# Edits to an antibody Fv against UPF0319 protein AKJ31_11590

The target is UPF0319 protein AKJ31_11590 from Vibrio hepatarius.

Target sequence: MNMKISSLALATLCLSGNALAQVTVAVPDTIEVLVANGETPKLEGSLFDAHKSLVLPDGENQILFRYKPYFSQGNDRIIVESQAVLAKFDASETKLEFQLPEYRNEKQARQKLDKEQWRLLDDKGATVKLKQDLLLKDGMQVGRNYKQEVLEYNRRGGVASVYEPTSQAMRNAAATQGDTTPEEMLHFWYEKADKATKERFKQFVLESK

Starting Fv, with heavy (HC) and light (LC) chains each numbered sequentially: VH: QVQLQESGPGLVAPSQSLSITCTVSGFSLTGFLVNWVRQPPGKGLEWLGMITYTGRKVYNSALKSRLSISKDNSKSQVFLKMNSLHTDDTARYYCARVTLPNRFYWGQGTTVTVSS VL: DIVLTQSPASLSASVGETVTITCRASGNVDDLLAWYQQKQGKSPQLLVYYASNLEDGVPSRFSGSGSGTQYSLKINSLQPDDFGSYYCQHSYVGYTFGGGTKLEIK

The two are predicted to dock like this:
Amino acid sequence: MNMKISSLALATLCLSGNALAQVTVAVPDTIEVLVANGETPKLEGSLFDAHKSLVLPDGENQILFRYKPYFSQGNDRIIVESQAVLAKFDASETKLEFQLPEYRNEKQARQKLDKEQWRLLDDKGATVKLKQDLLLKDGMQVGRNYKQEVLEYNRRGGVASVYEPTSQAMRNAAATQGDTTPEEMLHFWYEKADKATKERFKQFVLESK
Amino acid sequence: QVQLQESGPGLVAPSQSLSITCTVSGFSLTGFLVNWVRQPPGKGLEWLGMITYTGRKVYNSALKSRLSISKDNSKSQVFLKMNSLHTDDTARYYCARVTLPNRFYWGQGTTVTVSS
Amino acid sequence: DIVLTQSPASLSASVGETVTITCRASGNVDDLLAWYQQKQGKSPQLLVYYASNLEDGVPSRFSGSGSGTQYSLKINSLQPDDFGSYYCQHSYVGYTFGGGTKLEIK
């Protein structure tokens, strides 16, 4: 059963009896969420809602998204897309919403979009502290595997990485039958370890049979 | 063009309620934050509160018990209500759209005088 | 709420002088602090954002500095057009203004 955890997770996402035991993010139509905590995001809401909701657990979260402001030009609608933005933040029992930069026209957006700041606001109107980075890829943009790119980003330890790449990898490992997850965990922790710990681990490996 | 126009009662008696309507054009209330700010004669700016594009309301805590902000997206209107008026509430009242990094697009403002 | 205390409340200076206005926050505002100028009968205009960045079109004789709870606006070589009122404002929670500083010609 290759989808046990995914199927169970969908079933268990139904209905907490507790108000705000989790984090929600209001997602406007100008934001495309690409990855949430290493998985395909599930947005709640109808097609006709002004915004949809992304449901996240309390604590540390990581999302990948694009900002896509649009502009009217005669009968046409012109969309300018940002690079994929990776953001890491902590939040608990709150509803978040974006505050996004605006642009007078398409030209201004093309010049400034990837350079300007944006914010998340909590239900008290306070700015959420976050780390962010751009997830860049040269060449063809169609067919990008954003989940894999985020996983590789986390292995590098970039500023917006989740230091437990295994939290996503552990969930995925329960769904997969390959050996790549244990090796990924070993590589990640070895690279994060200090010199003394690396030397002790090397001795462990050499003494293992 | 972005425009905001406040419409208020002008003169109000103490202990009564103030209602001001901000009518906006050139932008959609489903995409932007709108703030209320007042300035008493000869005094400084005082932020009253805001309504976000999702309808979340955040108030100056010193005034929160007397304030109510709401909007009607389809009419492009934002509303400010303040209860239990005192003469110290005499001020010019502004609505403003706010964009990053803190650019205020101010309405013309409307003067409210609280007096017997 | 995080309260902003500006000092001085008023200041007299001559053209060509350098002045500094301070703003103290009752809590850390994480450099989400702006400075505005308001001339008599006009709407406030943004001068500095995120503590130290000049808004486009603002003369370089204006500068902002500070971090955490303590911030300053410095105006070098005052010009006649610089007289008016100045406000700090944080956007960490809401959009709270300081009490203002009137800068008057001596």

All structures described here, like every gain, loss and neutral effect, are computed rather than measured.

## HC arginine 56 to asparagine

HC Arg56, in CDR-H2, forms a salt bridge with target Glu97, lies against Asp123 and hydrogen-bonds to the target backbone at Lys95 and Asp122. Our calculations indicate that asparagine here favors complex formation, and the edit is kept.

HC Asn56 gives up the salt bridge but still touches target Asp123 and now hydrogen-bonds to its backbone. A short amide may fit beside this target loop more easily than a long, flexible arginine.

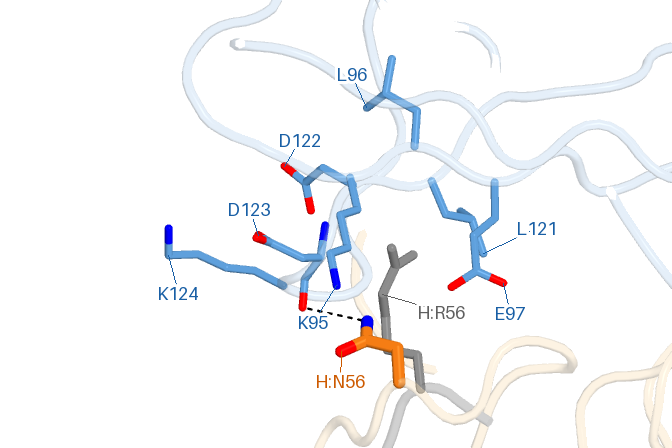
HC arginine 56 (gray) to asparagine (orange), with target residues including Lys95, Glu97, Asp122 and Asp123 in blue. Dashes in these pictures mark polar contacts in a single prediction; a bond that most other predictions lack is treated as absent in the text.

## HC phenylalanine 32 to tyrosine and LC aspartate 30 to tyrosine

HC Phe32, in CDR-H1, rests against target Glu102, while LC Asp30, in CDR-L1, forms a salt bridge with target Lys129. Together the edits improve predicted affinity over the best design so far, and both are carried forward.

Each tyrosine touches the same partner as its predecessor and hydrogen-bonds to it. Added contact around these charged side chains may outweigh the lost salt bridge, but neither edit can be credited alone.

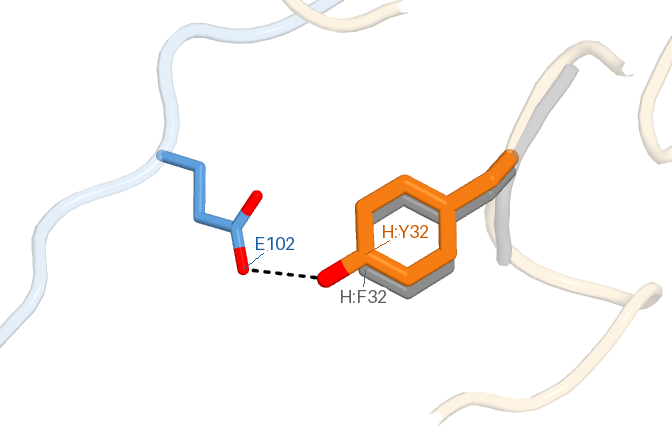
HC phenylalanine 32 to tyrosine, with target Glu102.

## HC threonine 30 to isoleucine and LC serine 91 to methionine

HC Thr30, in CDR-H1, touches target Ala50, and LC Ser91, in CDR-L3, hydrogen-bonds through its backbone to target Arg119. Computed against the best design so far, the pair is flat for binding and is not kept.

LC Met91 retains the backbone bond and lies along target Arg119, while HC Ile30 only grazes target Ala50. The effects may be small, or they may cancel.

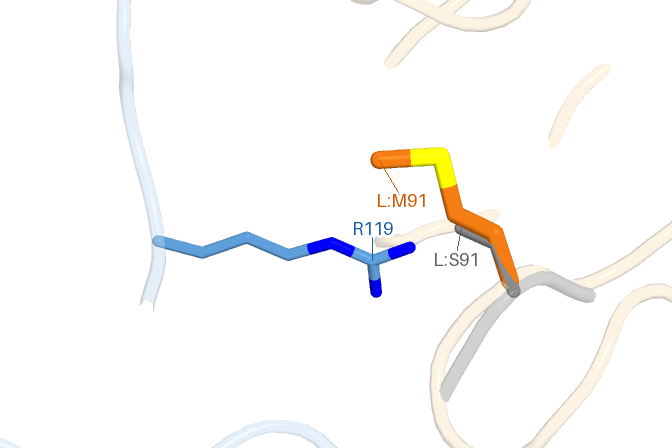
LC serine 91 to methionine, with target Arg119.

## HC threonine 30 to asparagine

This trial changes only HC Thr30, the neighbor of target Ala50. In this binder, asparagine is not predicted to alter binding, so threonine stays.

Like isoleucine, HC Asn30 scarcely reaches target Ala50, which suggests that this contact contributes little.

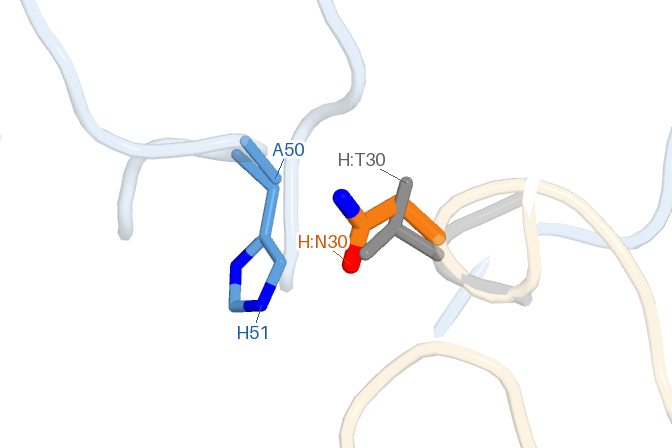
HC threonine 30 to asparagine, with target Ala50 and His51.

## HC glycine 31 to arginine and HC tyrosine 53 to tryptophan

HC Gly31, in CDR-H1, has no lasting contact with the target. HC Tyr53, in CDR-H2, touches target His51 and Glu97 and hydrogen-bonds to the Phe98 backbone. Carrying both edits, the binder forms a modelled interaction stronger than that of the best design so far, and both are kept.

HC Arg31 forms a salt bridge with target Asp29 and lies against target Tyr70, hydrogen-bonding to it. HC Trp53 keeps the tyrosine's contacts, extends to target Ala26 and Pro28, and adds a hydrogen bond to Glu97. Elsewhere, HC Arg97 loses its salt bridge with target Glu102. The new charge pair and the broader ring could both contribute.

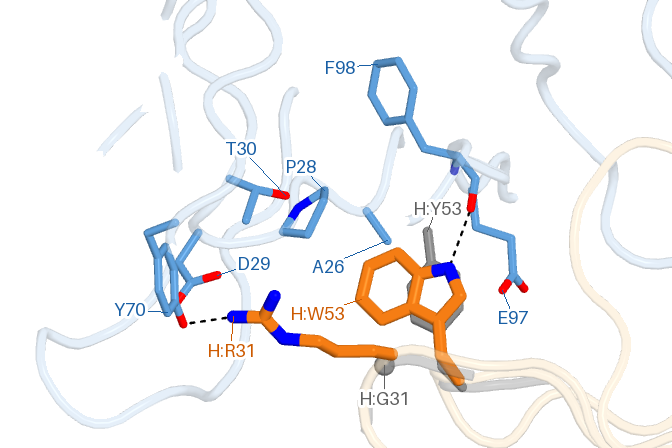
HC glycine 31 to arginine and tyrosine 53 to tryptophan, with target Ala26, Pro28, Asp29, Tyr70, Glu97 and Phe98.

## LC tyrosine 92 to leucine

LC Tyr92, in CDR-L3, rests against target Thr127 and hydrogen-bonds to it through its own backbone. Our calculations indicate that leucine disfavors complex formation, and the edit is dropped.

The backbone bonds survive, and LC Ser91 gains one to target Thr127. However, leucine does not pack against that threonine, and LC Tyr30 loses its packing with target Lys129. The ring probably both covers the target loop and supports the neighboring LC tyrosine.

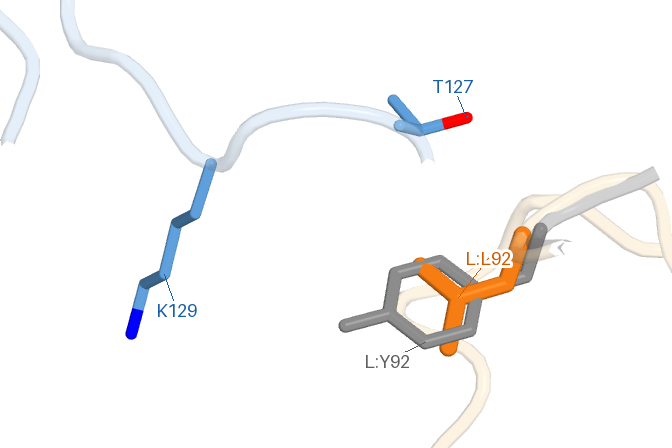
LC tyrosine 92 to leucine, with target Thr127 and Lys129.

## HC threonine 52 to asparagine

HC Thr52, in CDR-H2, touches target Glu97 and hydrogen-bonds to it. Against the best design so far, the computed outcome for asparagine is strongly negative for binding, so threonine is retained.

HC Asn52 makes the same kinds of contact, but HC Trp53 loses its hydrogen bond and packing with target Glu97, and HC Leu33 parts from target Gln99. New contacts from HC Leu100 to target Arg119 and from LC Ser91 to target Thr127 do not compensate. The compact, branched threonine appears to keep its neighbors in position.

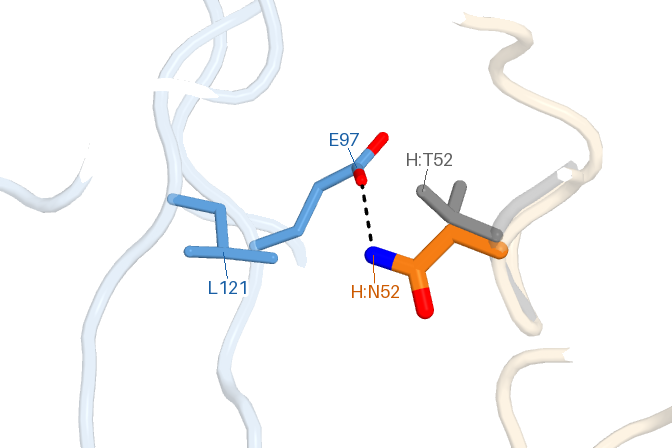
HC threonine 52 to asparagine, with target Glu97 and Leu121.

## HC threonine 54 to histidine

HC Thr54, also in CDR-H2, likewise touches and hydrogen-bonds to target Glu97. In this binder, histidine reduces predicted binding and is not adopted.

HC His54 leaves the glutamate and lies against target Ala26. The likely cost is the loss of a small hydroxyl donor well placed for the carboxylate.

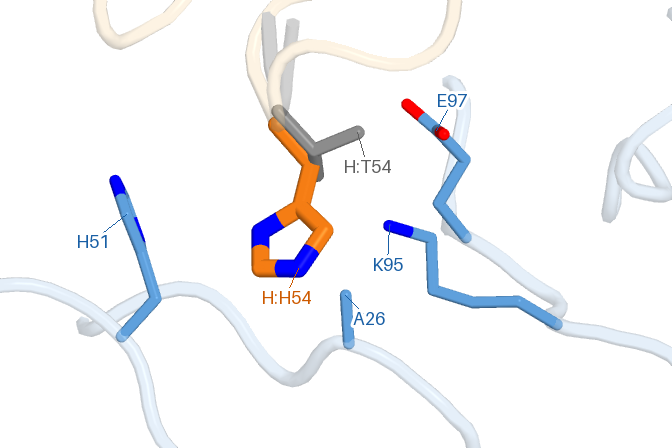
HC threonine 54 to histidine, with target Ala26, His51, Lys95 and Glu97.

## LC tyrosine 95 to leucine

LC Tyr95, in CDR-L3, hydrogen-bonds to target Gln99 and Arg119. Carrying leucine, the binder is expected to interact more weakly than the best design so far, and tyrosine stays.

LC Leu95 makes no persistent contact, although HC Leu100 now touches target Arg119. Leucine has neither the reach nor the hydroxyl to bridge these polar strand residues, which probably explains the loss.

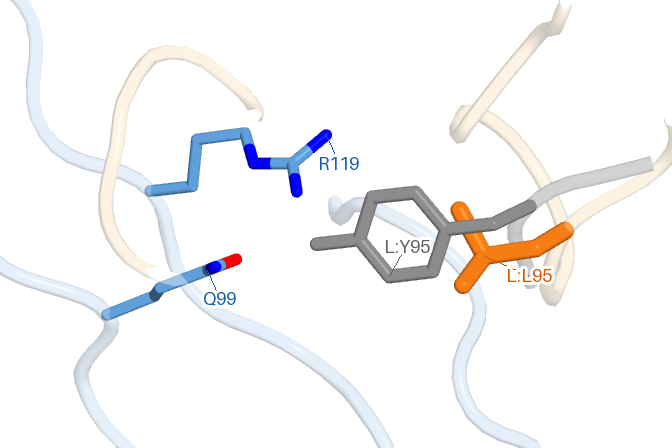
LC tyrosine 95 to leucine, with target Gln99 and Arg119.

## LC valine 93 to glutamate

LC Val93, in CDR-L3, sits against target Ala126. Our calculations indicate that glutamate is neutral toward complex formation, and it is not kept.

LC Glu93 maintains the contact. Tolerance of a charge suggests a position partly open to solvent.

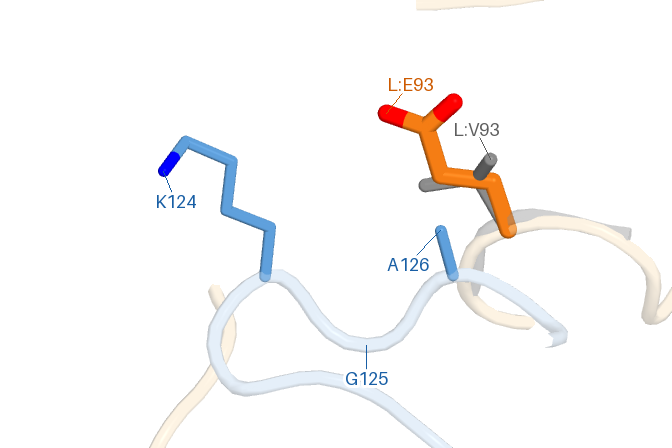
LC valine 93 to glutamate, with target Lys124, Gly125 and Ala126.

## HC tryptophan 53 to tyrosine and LC tyrosine 50 to arginine

HC Trp53 covers target Ala26, Pro28, His51 and Glu97, while LC Tyr50, in CDR-L2, touches target Gln117. The two edits weaken predicted affinity, and both are discarded.

The restored HC Tyr53 touches target Glu97 and Phe98 and keeps the Phe98 backbone bond, but loses Ala26, Pro28, His51 and the Glu97 hydrogen bond. LC Arg50 still meets target Gln117. The contacts point to the smaller ring as the cause, though the trial does not isolate it.

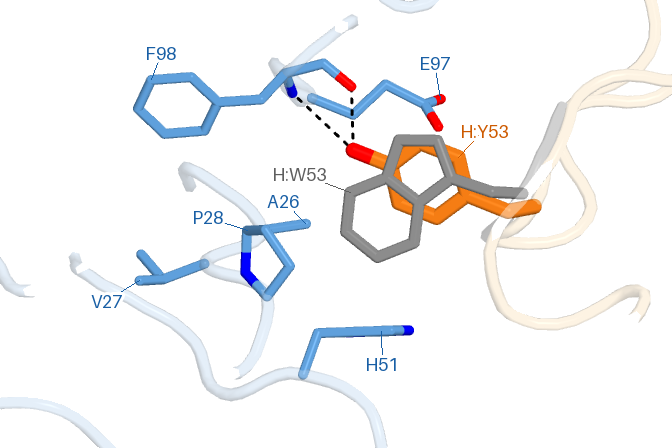
HC tryptophan 53 to tyrosine, with target Ala26, Pro28, His51, Glu97 and Phe98.

## LC aspartate 56 to glutamine and LC serine 91 to isoleucine

LC Asp56, in CDR-L2, only brushes target Lys112, and LC Ser91 holds target Arg119 through a backbone bond. Computed against the best design so far, binding is flat, and neither edit is kept.

LC Gln56 has no stable target partner. LC Ile91 keeps the bond and adds packing against target Arg119, while HC Leu100 loses contact with target Pro101. Bonding through the backbone may explain why LC position 91 accepts different side chains.

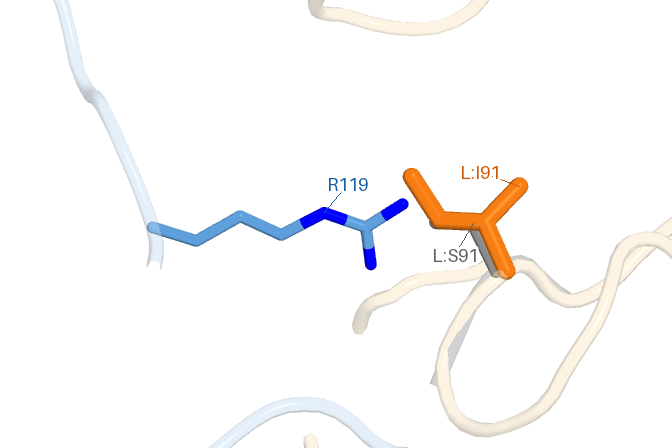
LC serine 91 to isoleucine, with target Arg119.

## LC serine 91 to methionine and LC valine 93 to threonine

These CDR-L3 residues contact target Arg119 and Ala126, respectively. In this binder, the pair does not alter modelled binding and is set aside.

LC Met91 lies along target Arg119, and its backbone bonds to both Arg119 and Thr127. LC Thr93, similar in shape to valine, still touches target Ala126. Extra contact with the arginine again brings no evident benefit.

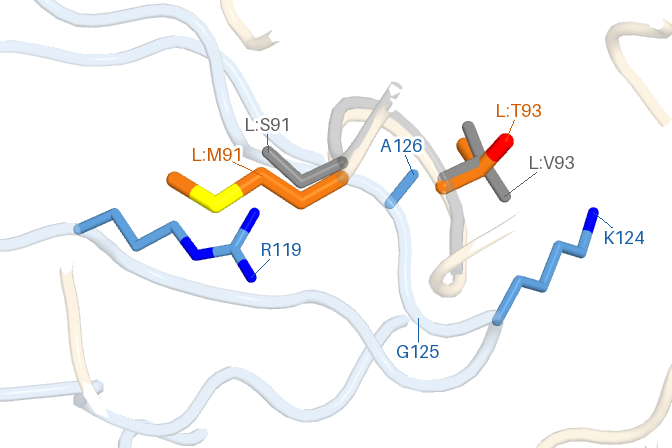
LC serine 91 to methionine and valine 93 to threonine, with target Arg119 and Ala126.

## HC valine 98 to glutamine

HC Val98, in CDR-H3, makes only glancing contact with target Gln99. With glutamine, the predicted interaction is weaker than that of the best design so far, so valine remains.

HC Gln98 gains a hydrogen bond to target Gln99, so the contacts do not explain the result. Stripping water from the amide may cost more than the bond returns.

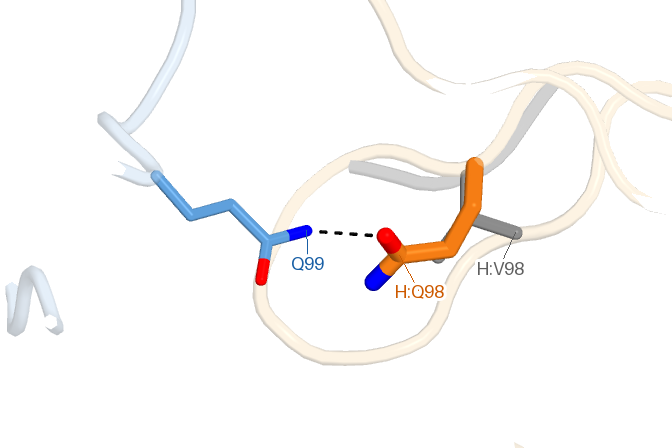
HC valine 98 to glutamine, with target Gln99.

## LC tyrosine 30 to phenylalanine

LC Tyr30 lies against target Lys129 and hydrogen-bonds to it. Our calculations indicate that removing the hydroxyl is neutral toward complex formation, and tyrosine stays.

LC Phe30 keeps the packing without the bond, suggesting that the ring supplies whatever this position contributes.

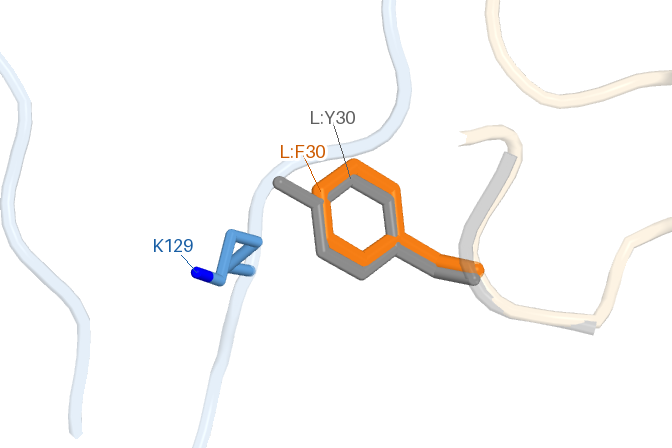
LC tyrosine 30 to phenylalanine, with target Lys129.

## HC tyrosine 32 to methionine and LC valine 93 to isoleucine

HC Tyr32 now touches target Glu102 without its earlier hydrogen bond, and LC Val93 touches target Ala126. The edits leave predicted affinity as it is, and neither is carried forward.

LC Ile93 preserves its contact, but HC Met32 disengages. HC Leu33 and Val58 also lose target Gln99 and Gly125, respectively. In possible compensation, HC Arg97 regains its salt bridge with target Glu102, and HC Leu100 reaches target Arg119.

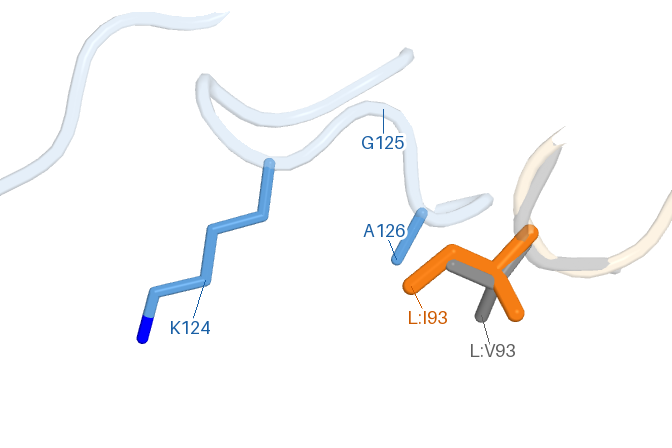
LC valine 93 to isoleucine, with target Lys124, Gly125 and Ala126.

## HC leucine 100 to isoleucine

HC Leu100, in CDR-H3, nestles among target Gln99, Leu100, Pro101 and Trp118. Against the best design so far, the computed effect on binding is flat, and leucine is retained.

HC Ile100 exchanges target Trp118 for Arg119. Target Glu102 also gains a salt bridge with HC Arg97, contact with HC Thr99 and a hydrogen bond with HC Tyr105, without net benefit. Either aliphatic isomer seems to fill the site.

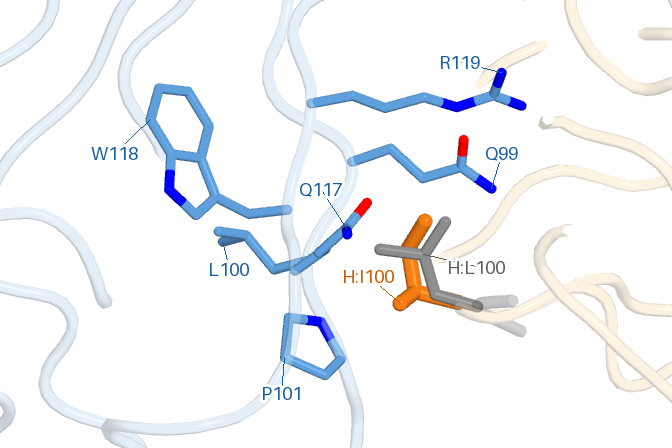
HC leucine 100 to isoleucine, with target Gln99, Leu100, Pro101, Trp118 and Arg119.

## The final design and what the target favors

The best design overall carries HC Arg31, Tyr32, Trp53 and Asn56, together with LC Tyr30. It is predicted to bind far better than the start, and its interface is modelled with confidence.

Final sequence: VH: QVQLQESGPGLVAPSQSLSITCTVSGFSLTRYLVNWVRQPPGKGLEWLGMITWTGNKVYNSALKSRLSISKDNSKSQVFLKMNSLHTDDTARYYCARVTLPNRFYWGQGTTVTVSS VL: DIVLTQSPASLSASVGETVTITCRASGNVYDLLAWYQQKQGKSPQLLVYYASNLEDGVPSRFSGSGSGTQYSLKINSLQPDDFGSYYCQHSYVGYTFGGGTKLEIK

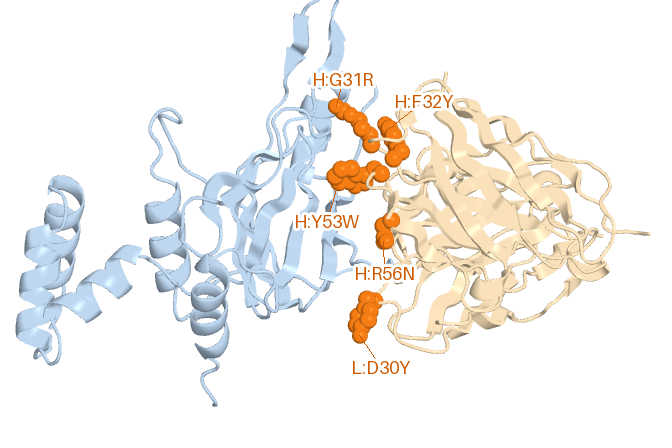
The final complex, with the target pale blue, the binder pale orange and side chains that differ from the start as orange spheres.

The predictions favor a CDR-H2 arranged around target Glu97, with small hydroxyl donors at HC positions 52 and 54 flanking a broad, hydrogen-bonding ring at 53. At HC position 56, a short amide facing target Asp123 is preferred to arginine. HC Arg31 opposite target Asp29, HC Tyr32 beside target Glu102 and an aromatic LC residue 30 against target Lys129 also belong to the favored design, although each enters as half of a pair.

Elsewhere, the models favor an aliphatic HC residue 100 near target Gln99 and Pro101, the LC Tyr92 ring against target Thr127, and LC Tyr95 bridging target Gln99 and Arg119. HC position 30 and LC positions 56, 91 and 93 tolerate the edits tried, without gain.

The predictions argue against leucine in place of either CDR-L3 tyrosine, and against larger polar residues at HC positions 52, 54 and 98, even where the new side chain keeps or adds a hydrogen bond.